# Editing a minibinder against an NTP pyrophosphohydrolase

The target, an NTP pyrophosphohydrolase from Aliidongia: MAEIASHRPPLLESGVLAYRLDRRGEPRVLVLTTAKTGRWGIPKGRVEPQFGFAENAAREAFEEAGVLGEVAPVASGCYRTMKRVHAVETMIEVWVYLMKVTEVLKEFPEKGRREVKWVSADEAAELLREPLLAKLCHDLPERTKSVA

The starting 68-residue minibinder: MINLLKYFGEDELIELIEKFAKKMGSKAAEKILKKSKNKKDVIKRFEKKYSKVNEKFLIKWFKKLLKE

Predicted structure:
Amino acid sequence: MAEIASHRPPLLESGVLAYRLDRRGEPRVLVLTTAKTGRWGIPKGRVEPQFGFAENAAREAFEEAGVLGEVAPVASGCYRTMKRVHAVETMIEVWVYLMKVTEVLKEFPEKGRREVKWVSADEAAELLREPLLAKLCHDLPERTKSVA
Amino acid sequence: MINLLKYFGEDELIELIEKFAKKMGSKAAEKILKKSKNKKDVIKRFEKKYSKVNEKFLIKWFKKLLKE
Repeated sequence: MAEIASHRPPLLESGVLAYRLDRRGEPRVLVLTTAKTGRWGIPKGRVEPQFGFAENAAREAFEEAGVLGEVAPVASGCYRTMKRVHAVETMIEVWVYLMKVTEVLKEFPEKGRREVKWVSADEAAELLREPLLAKLCHDLPERTKSVA
Repeated sequence: MINLLKYFGEDELIELIEKFAKKMGSKAAEKILKKSKNKKDVIKRFEKKYSKVNEKFLIKWFKKLLKE
């Protein structure tokens, strides 16, 4: 007799807090809207089995925003939120990686589906509204300082 | 370090890098194409420039570009 187990793994996503330095050396953070709600977020998506979480986060940044760069190998943290998936509210867990952007491409897979903009770290903290993301944004200036 | 010659022929790689520069708008790839001495130098510089980018999704993307 076979026991049928409930298969309810958490919906795991990974994403990047992507940044670059402006002419003054201040961090500029990439934010984008979701296609459905128009709320500001980070590039992120469901973790695919063939990628590690960091690699998946970098892939989502390329596909959604056309950016490439150096993604941290270790997450800066994670947060949980509710997401409407096929008309059902679903808990997702988002693992967040810092990414230093080294290139911005003109064409990319999801161009035109979302608004994308670069904002100050303080503006990003307010737009993103997640406590973890706000903390990471506020920490960016110190984390990106030159040691010289 | 990514080794693109394991996946593509030399001429295919040059075509892919040219598409990356022109179609995708990569200024780094454009500079590599202009400054390199020959096809092998182009490929070597490109692999070095993108050595920290995860090669799995780059290979997948390059295969899609070849179909276009």

The target site combines a helix bearing Glu55, Ala58, Arg59 and Phe62, strands bearing Leu68, Glu103 and Leu105, and loops bearing Phe51 and Lys106 through Pro109. Every structure and binding outcome here comes from computational prediction, not measurement. Edits are made to the binder, and each design is compared with the reference, the best design so far.

## M24K and K60E

Met24, in the binder's first helix, lies against target Phe62, Leu105 and Glu107, while Lys60 has no steady partner. The predicted effect is negative, and no reliable pose emerges. A charge beside hydrophobic groups may be responsible, though neither edit is tested alone.

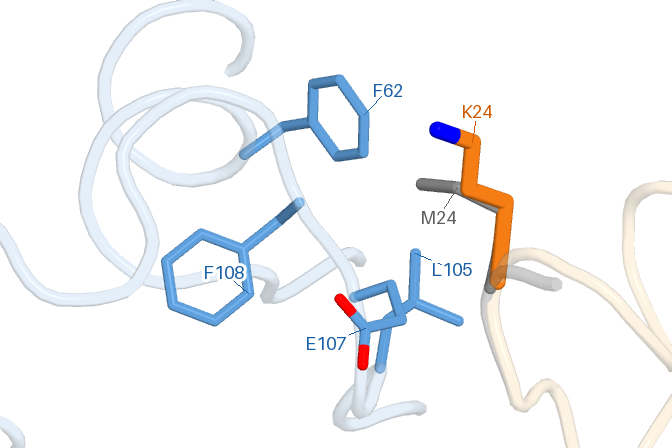
M24K beside target Phe62, Leu105, Glu107 and Phe108, with the old side chain gray, the new one orange and target residues blue. These views use one predicted model apiece and draw its polar contacts as dashes; only those that persist from model to model count as bonds in the text.

## W61Q

Trp61, in the binder's fourth helix, rests against target Phe62 and Pro109. Predicted affinity falls, and the binder's placement becomes uncertain. In this setting, the ring may supply packing that glutamine cannot replace.

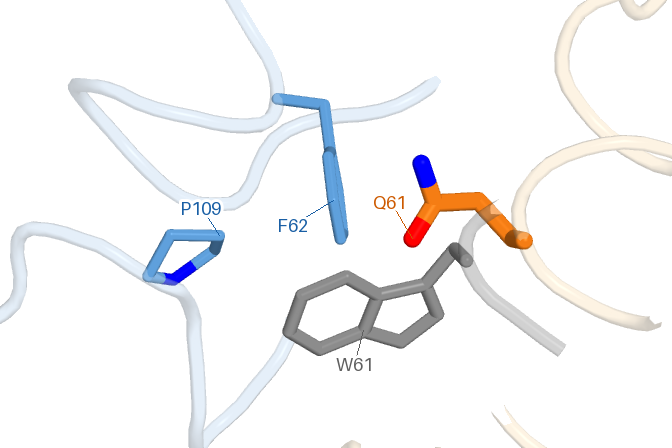
W61Q with target Phe62 and Pro109.

## S26Y and V53W

The binder's loop residue Ser26 hydrogen-bonds to target Glu103, and Val53 grazes target Gly69. This design is a much poorer predicted binder, with no dependable pose. Either large ring could crowd the interface.

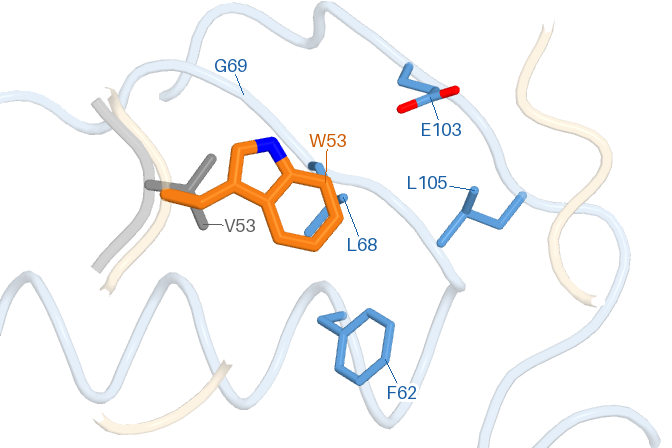
V53W, laid onto the earlier design's pose, near target Phe62, Leu68, Gly69, Glu103 and Leu105.

## F20L and F57E

Binder Phe20 touches target Leu105, while Phe57 nestles among target Phe51, Ala58, Arg59, Phe62 and Leu68. The pair is predicted to be strongly deleterious and yields no convincing complex. Burying a carboxylate in that largely nonpolar patch is a plausible cause.

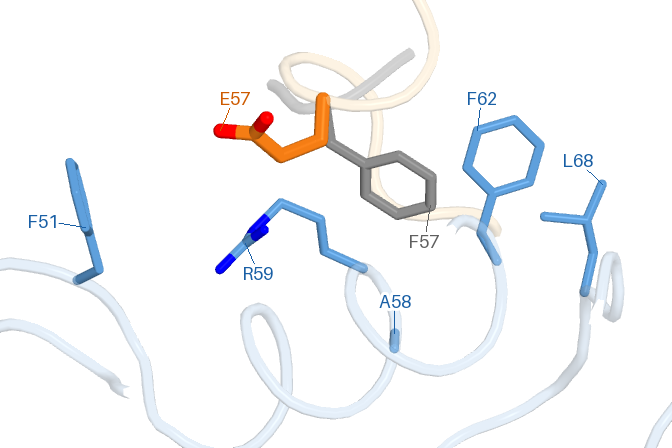
F57E among target Phe51, Ala58, Arg59, Phe62 and Leu68.

## M24Y and F57L

Binder Met24 and Phe57 both contact target Phe62, and the backbone at 24 hydrogen-bonds to that of target Lys106 and Glu107. Predicted affinity rises sharply, making this the reference.

Tyr24 keeps those bonds and meets target Phe62 and Leu105. Leu57 lies against target Phe51, Glu55, Ala58 and Arg59. Binder Trp61 trades target Pro109 for Leu68, and binder Phe20 leaves target Leu105. The nonpolar surfaces may fit better this way, but the credit cannot be divided.

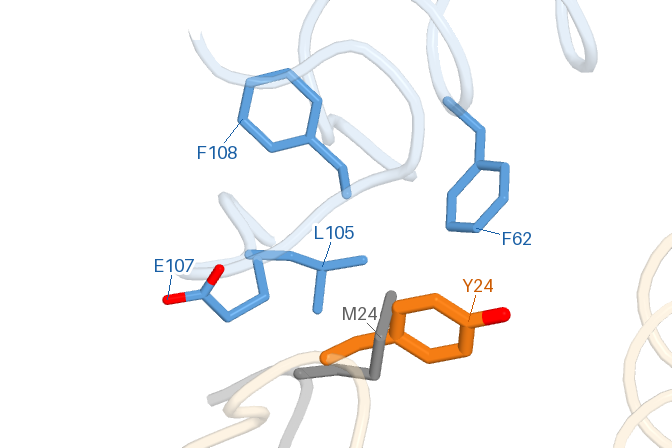
M24Y with target Phe62, Leu105, Glu107 and Phe108.

## F20L and S26T

Binder Phe20 now only brushes target Leu68, and Ser26 still bonds to target Glu103. The predicted effect is strongly negative, with no trustworthy pose. Threonine's extra methyl may crowd the loop, or Phe20 may support the binder's own fold.

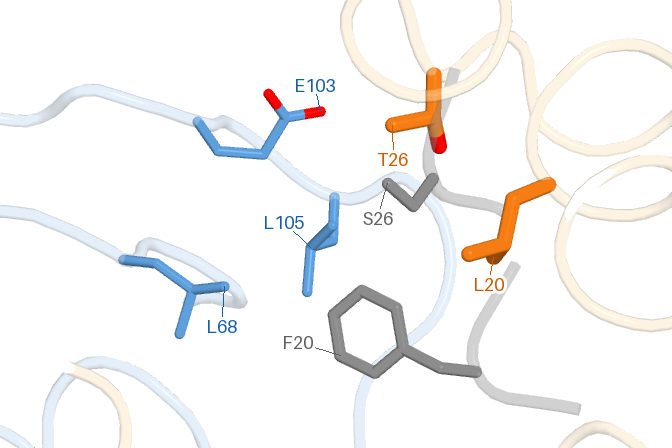
S26T and F20L near target Leu68, Glu103 and Leu105.

## K27D

Lys27, in the binder's second helix, sits against the similarly charged target Lys106. The edit is expected to help and joins the reference. Asp27 forms a salt bridge with that lysine, so repulsion probably gives way to attraction.

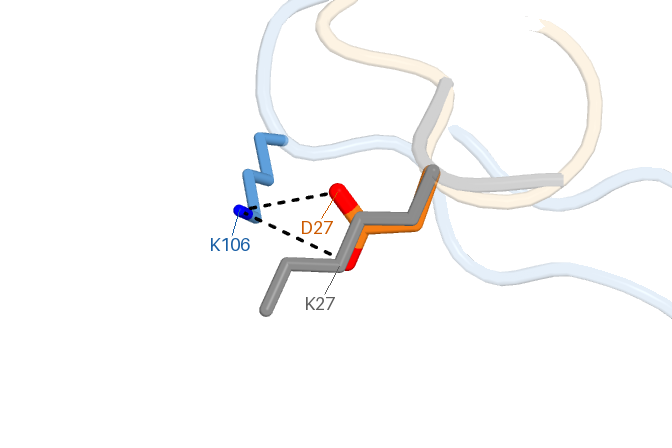
K27D beside target Lys106.

## I2L and W61E

Binder Ile2 has no lasting target contact, while Trp61 touches target Phe62 and Leu68. This design is a better predicted binder, and both edits carry forward.

Leu2 makes no steady contact either, and Glu61 retains only target Phe62. Binder Tyr24 gains target Glu107, Phe108 and Pro109, although contacts with target Phe51 and Glu70 are lost elsewhere. Tyrosine's wider reach may make tryptophan dispensable, as it apparently was not alongside Met24, but neither edit is isolated.

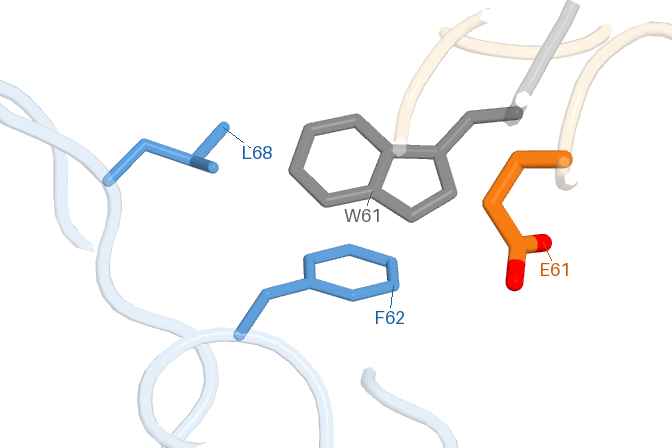
W61E with target Phe62 and Leu68.

## Y24K and G25E

Binder Tyr24 spans target Phe62, Leu105 and Glu107 through Pro109, while Gly25 skims target Lys106. Predicted affinity falls steeply. Lys24 keeps the backbone bonds but lies against only Leu105, and Glu25 approaches the negative target Glu107. Lost ring packing and charge repulsion could both contribute.

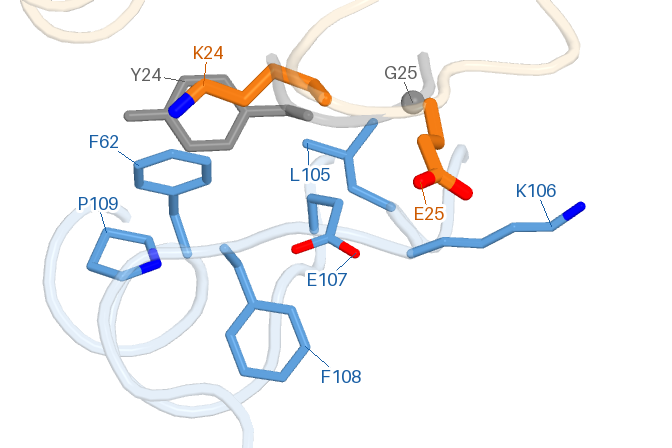
Y24K and G25E with target Phe62, Leu105, Lys106, Glu107, Phe108 and Pro109.

## D27E and V53F

Binder Asp27 pairs with target Lys106, and Val53 now fits against target Ala54, Glu55, Ala58 and Val71. The edits are expected to hurt considerably. Glu27 preserves the salt bridge, but Phe53 lies against target Leu68 instead, and binder Leu57 loses target Phe62 and Leu68. Excess bulk at 53 is the likelier cause.

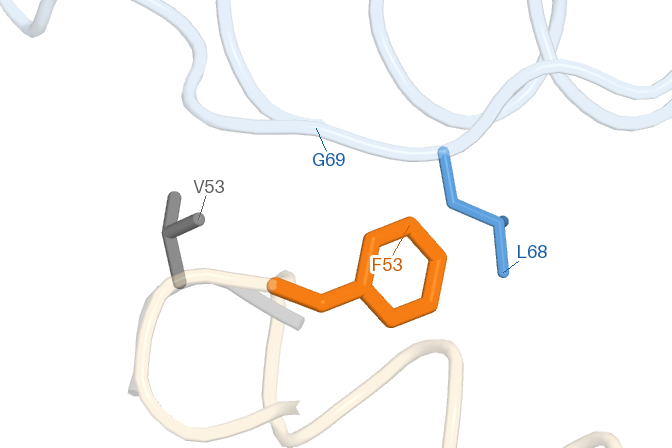
V53F near target Leu68 and Gly69, with the old binder laid onto the new pose.

## S26R and A28Y

Binder Ser26 and the backbone of Ala28 both hydrogen-bond to target Glu103. A much poorer predicted binder results, without a settled pose. Although arginine could complement glutamate, this turn may lack room for large side chains.

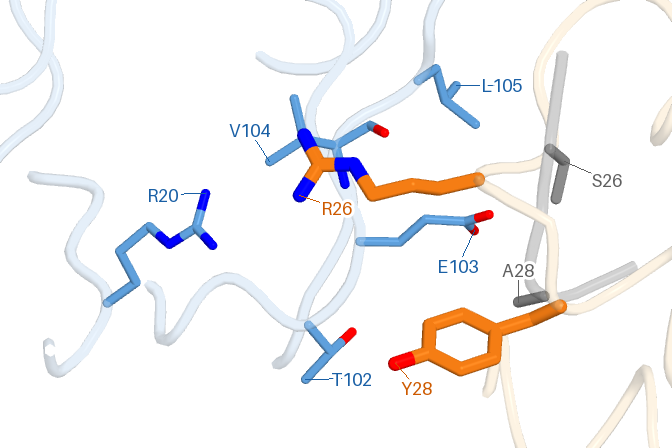
S26R and A28Y, laid onto the earlier design's pose, near target Arg20, Thr102, Glu103, Val104 and Leu105.

## L57E

Binder Leu57 at this stage contacts target Ala58, Arg59, Phe62 and Leu68. The edit alone is predicted to be highly deleterious. Glu57 keeps only Arg59, and binder Val53 and Tyr24 also lose contacts. The patch appears to need a hydrophobic partner despite the nearby positive charge.

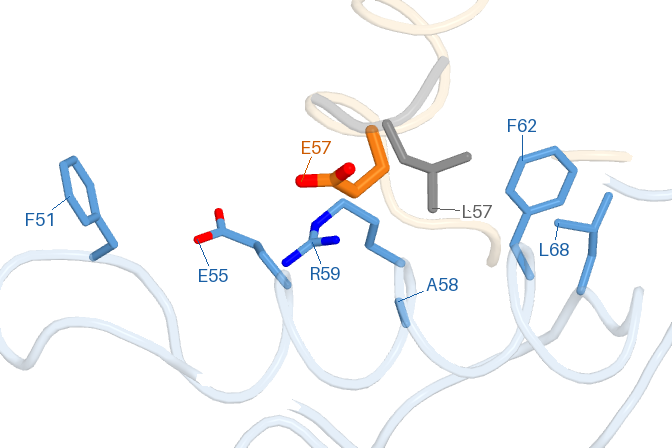
L57E among target Phe51, Glu55, Ala58, Arg59, Phe62 and Leu68.

## A29R and K49N

Binder Ala29 and Lys49 lightly touch target Glu103 and Thr102, respectively. Predicted affinity drops markedly. Arg29 finds no steady partner, while Asn49 gains a backbone hydrogen bond to Thr102. Binder Asp27 loses its salt bridge and nears target Glu103, and Ala28 loses its bond to that glutamate. Disturbing this network probably outweighs the new bond.

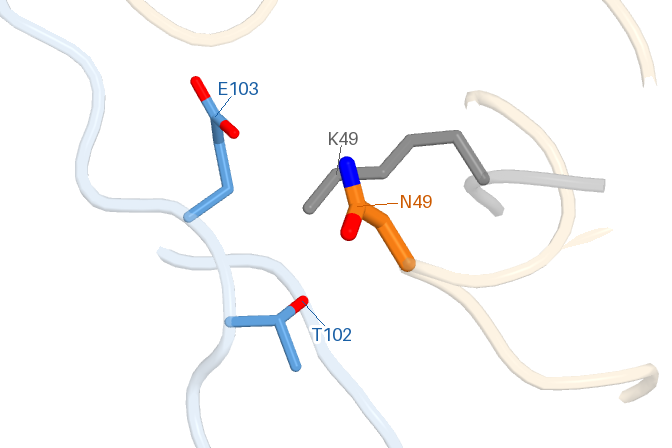
K49N beside target Thr102 and Glu103.

## Y24T and K56Y

Binder Tyr24 covers target Phe62 and the stretch around Phe108. Binder Lys56 salt-bridges target Glu55, bonds to the target's Gln50 backbone and touches target Phe51. The predicted effect is very negative. Thr24 retains only Leu105 and the backbone bonds, and Tyr56 only Phe51. Either loss could account for the decline.

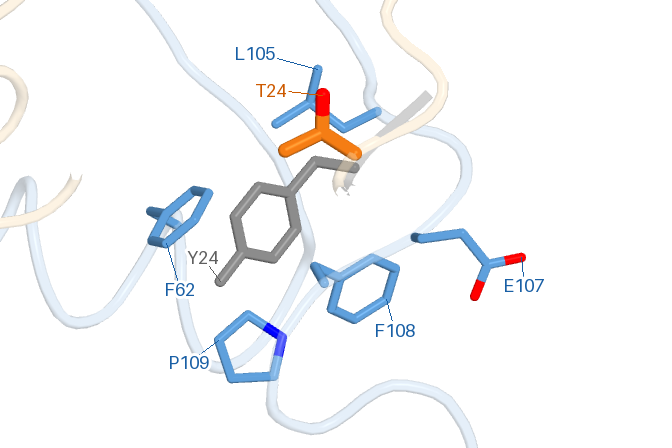
Y24T with target Phe62, Leu105, Glu107, Phe108 and Pro109.

## S26N

Binder Ser26 donates a hydrogen bond to target Glu103. The edit is expected to hurt greatly. Asn26 keeps the bond and adds contact with target Leu105, yet binder Val53 slips from target Ala54, Glu55 and Ala58 toward Leu68. The local contacts do not explain the result, but a larger residue may shift the whole binder.

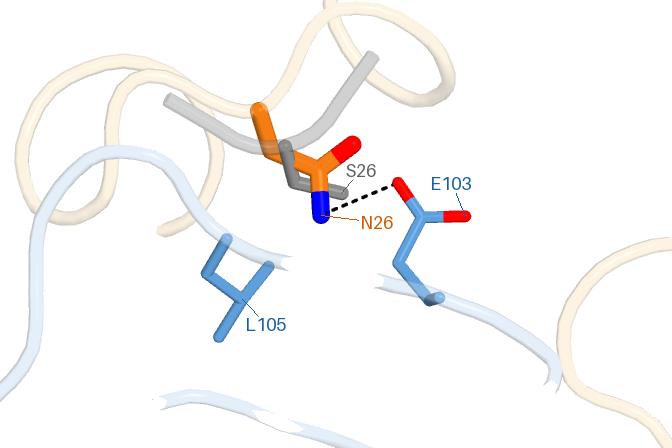
S26N with target Glu103 and Leu105.

## Y50N

The binder's loop residue Tyr50 leans on target Leu68 and Glu103 and hydrogen-bonds to the latter. The edit is predicted to be neutral, so the reference stands. Asn50 merely grazes Leu68, while the backbone of binder Asp27 gains a bond to Glu103, perhaps compensating.

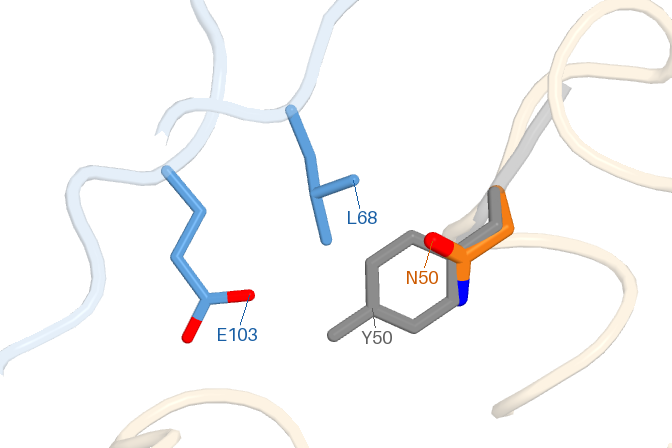
Y50N near target Leu68 and Glu103.

## The final design

The best design carries I2L, M24Y, K27D, F57L and W61E. It is a far better predicted binder than the start, with a confidently modelled interface.

Its sequence: MLNLLKYFGEDELIELIEKFAKKYGSDAAEKILKKSKNKKDVIKRFEKKYSKVNEKLLIKEFKKLLKE

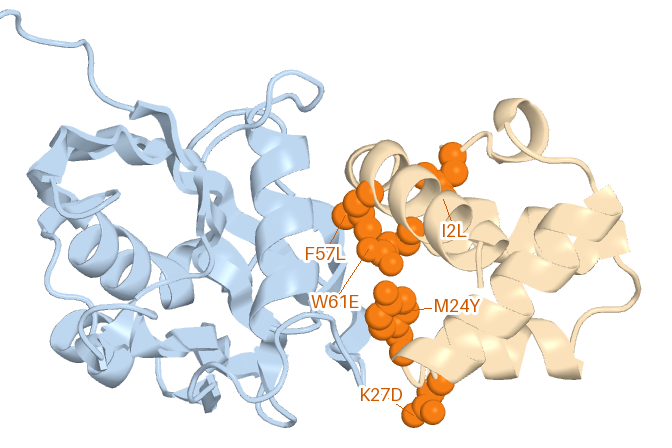
The final complex, with the target pale blue, the binder pale orange and side chains that differ from the start as orange spheres.

## What this target wants

The predictions favor nonpolar packing around target Phe62. Binder position 24 suits tyrosine, whose ring reaches target Leu105, Phe108 and Pro109 while its backbone pairs with target Lys106 and Glu107. Position 57 suits a hydrophobic residue such as leucine, and 53 a compact one such as valine.

Among polar contacts, the predictions favor serine at 26 facing target Glu103, and aspartate at 27 facing target Lys106. Lysine at 56, opposite target Glu55, also seems worth keeping. Position 50 tolerates asparagine, and 61 accepts glutamate in the Tyr24 and Leu57 setting.

The clearest things to avoid are glutamate at 57, lysine at 27 and enlargement of Ser26, for which every replacement tried accompanies a large predicted loss. Lysine or threonine at 24, aromatic rings at 53 and bulk at 28 or 29 also look unfavorable, though that evidence comes only from paired edits.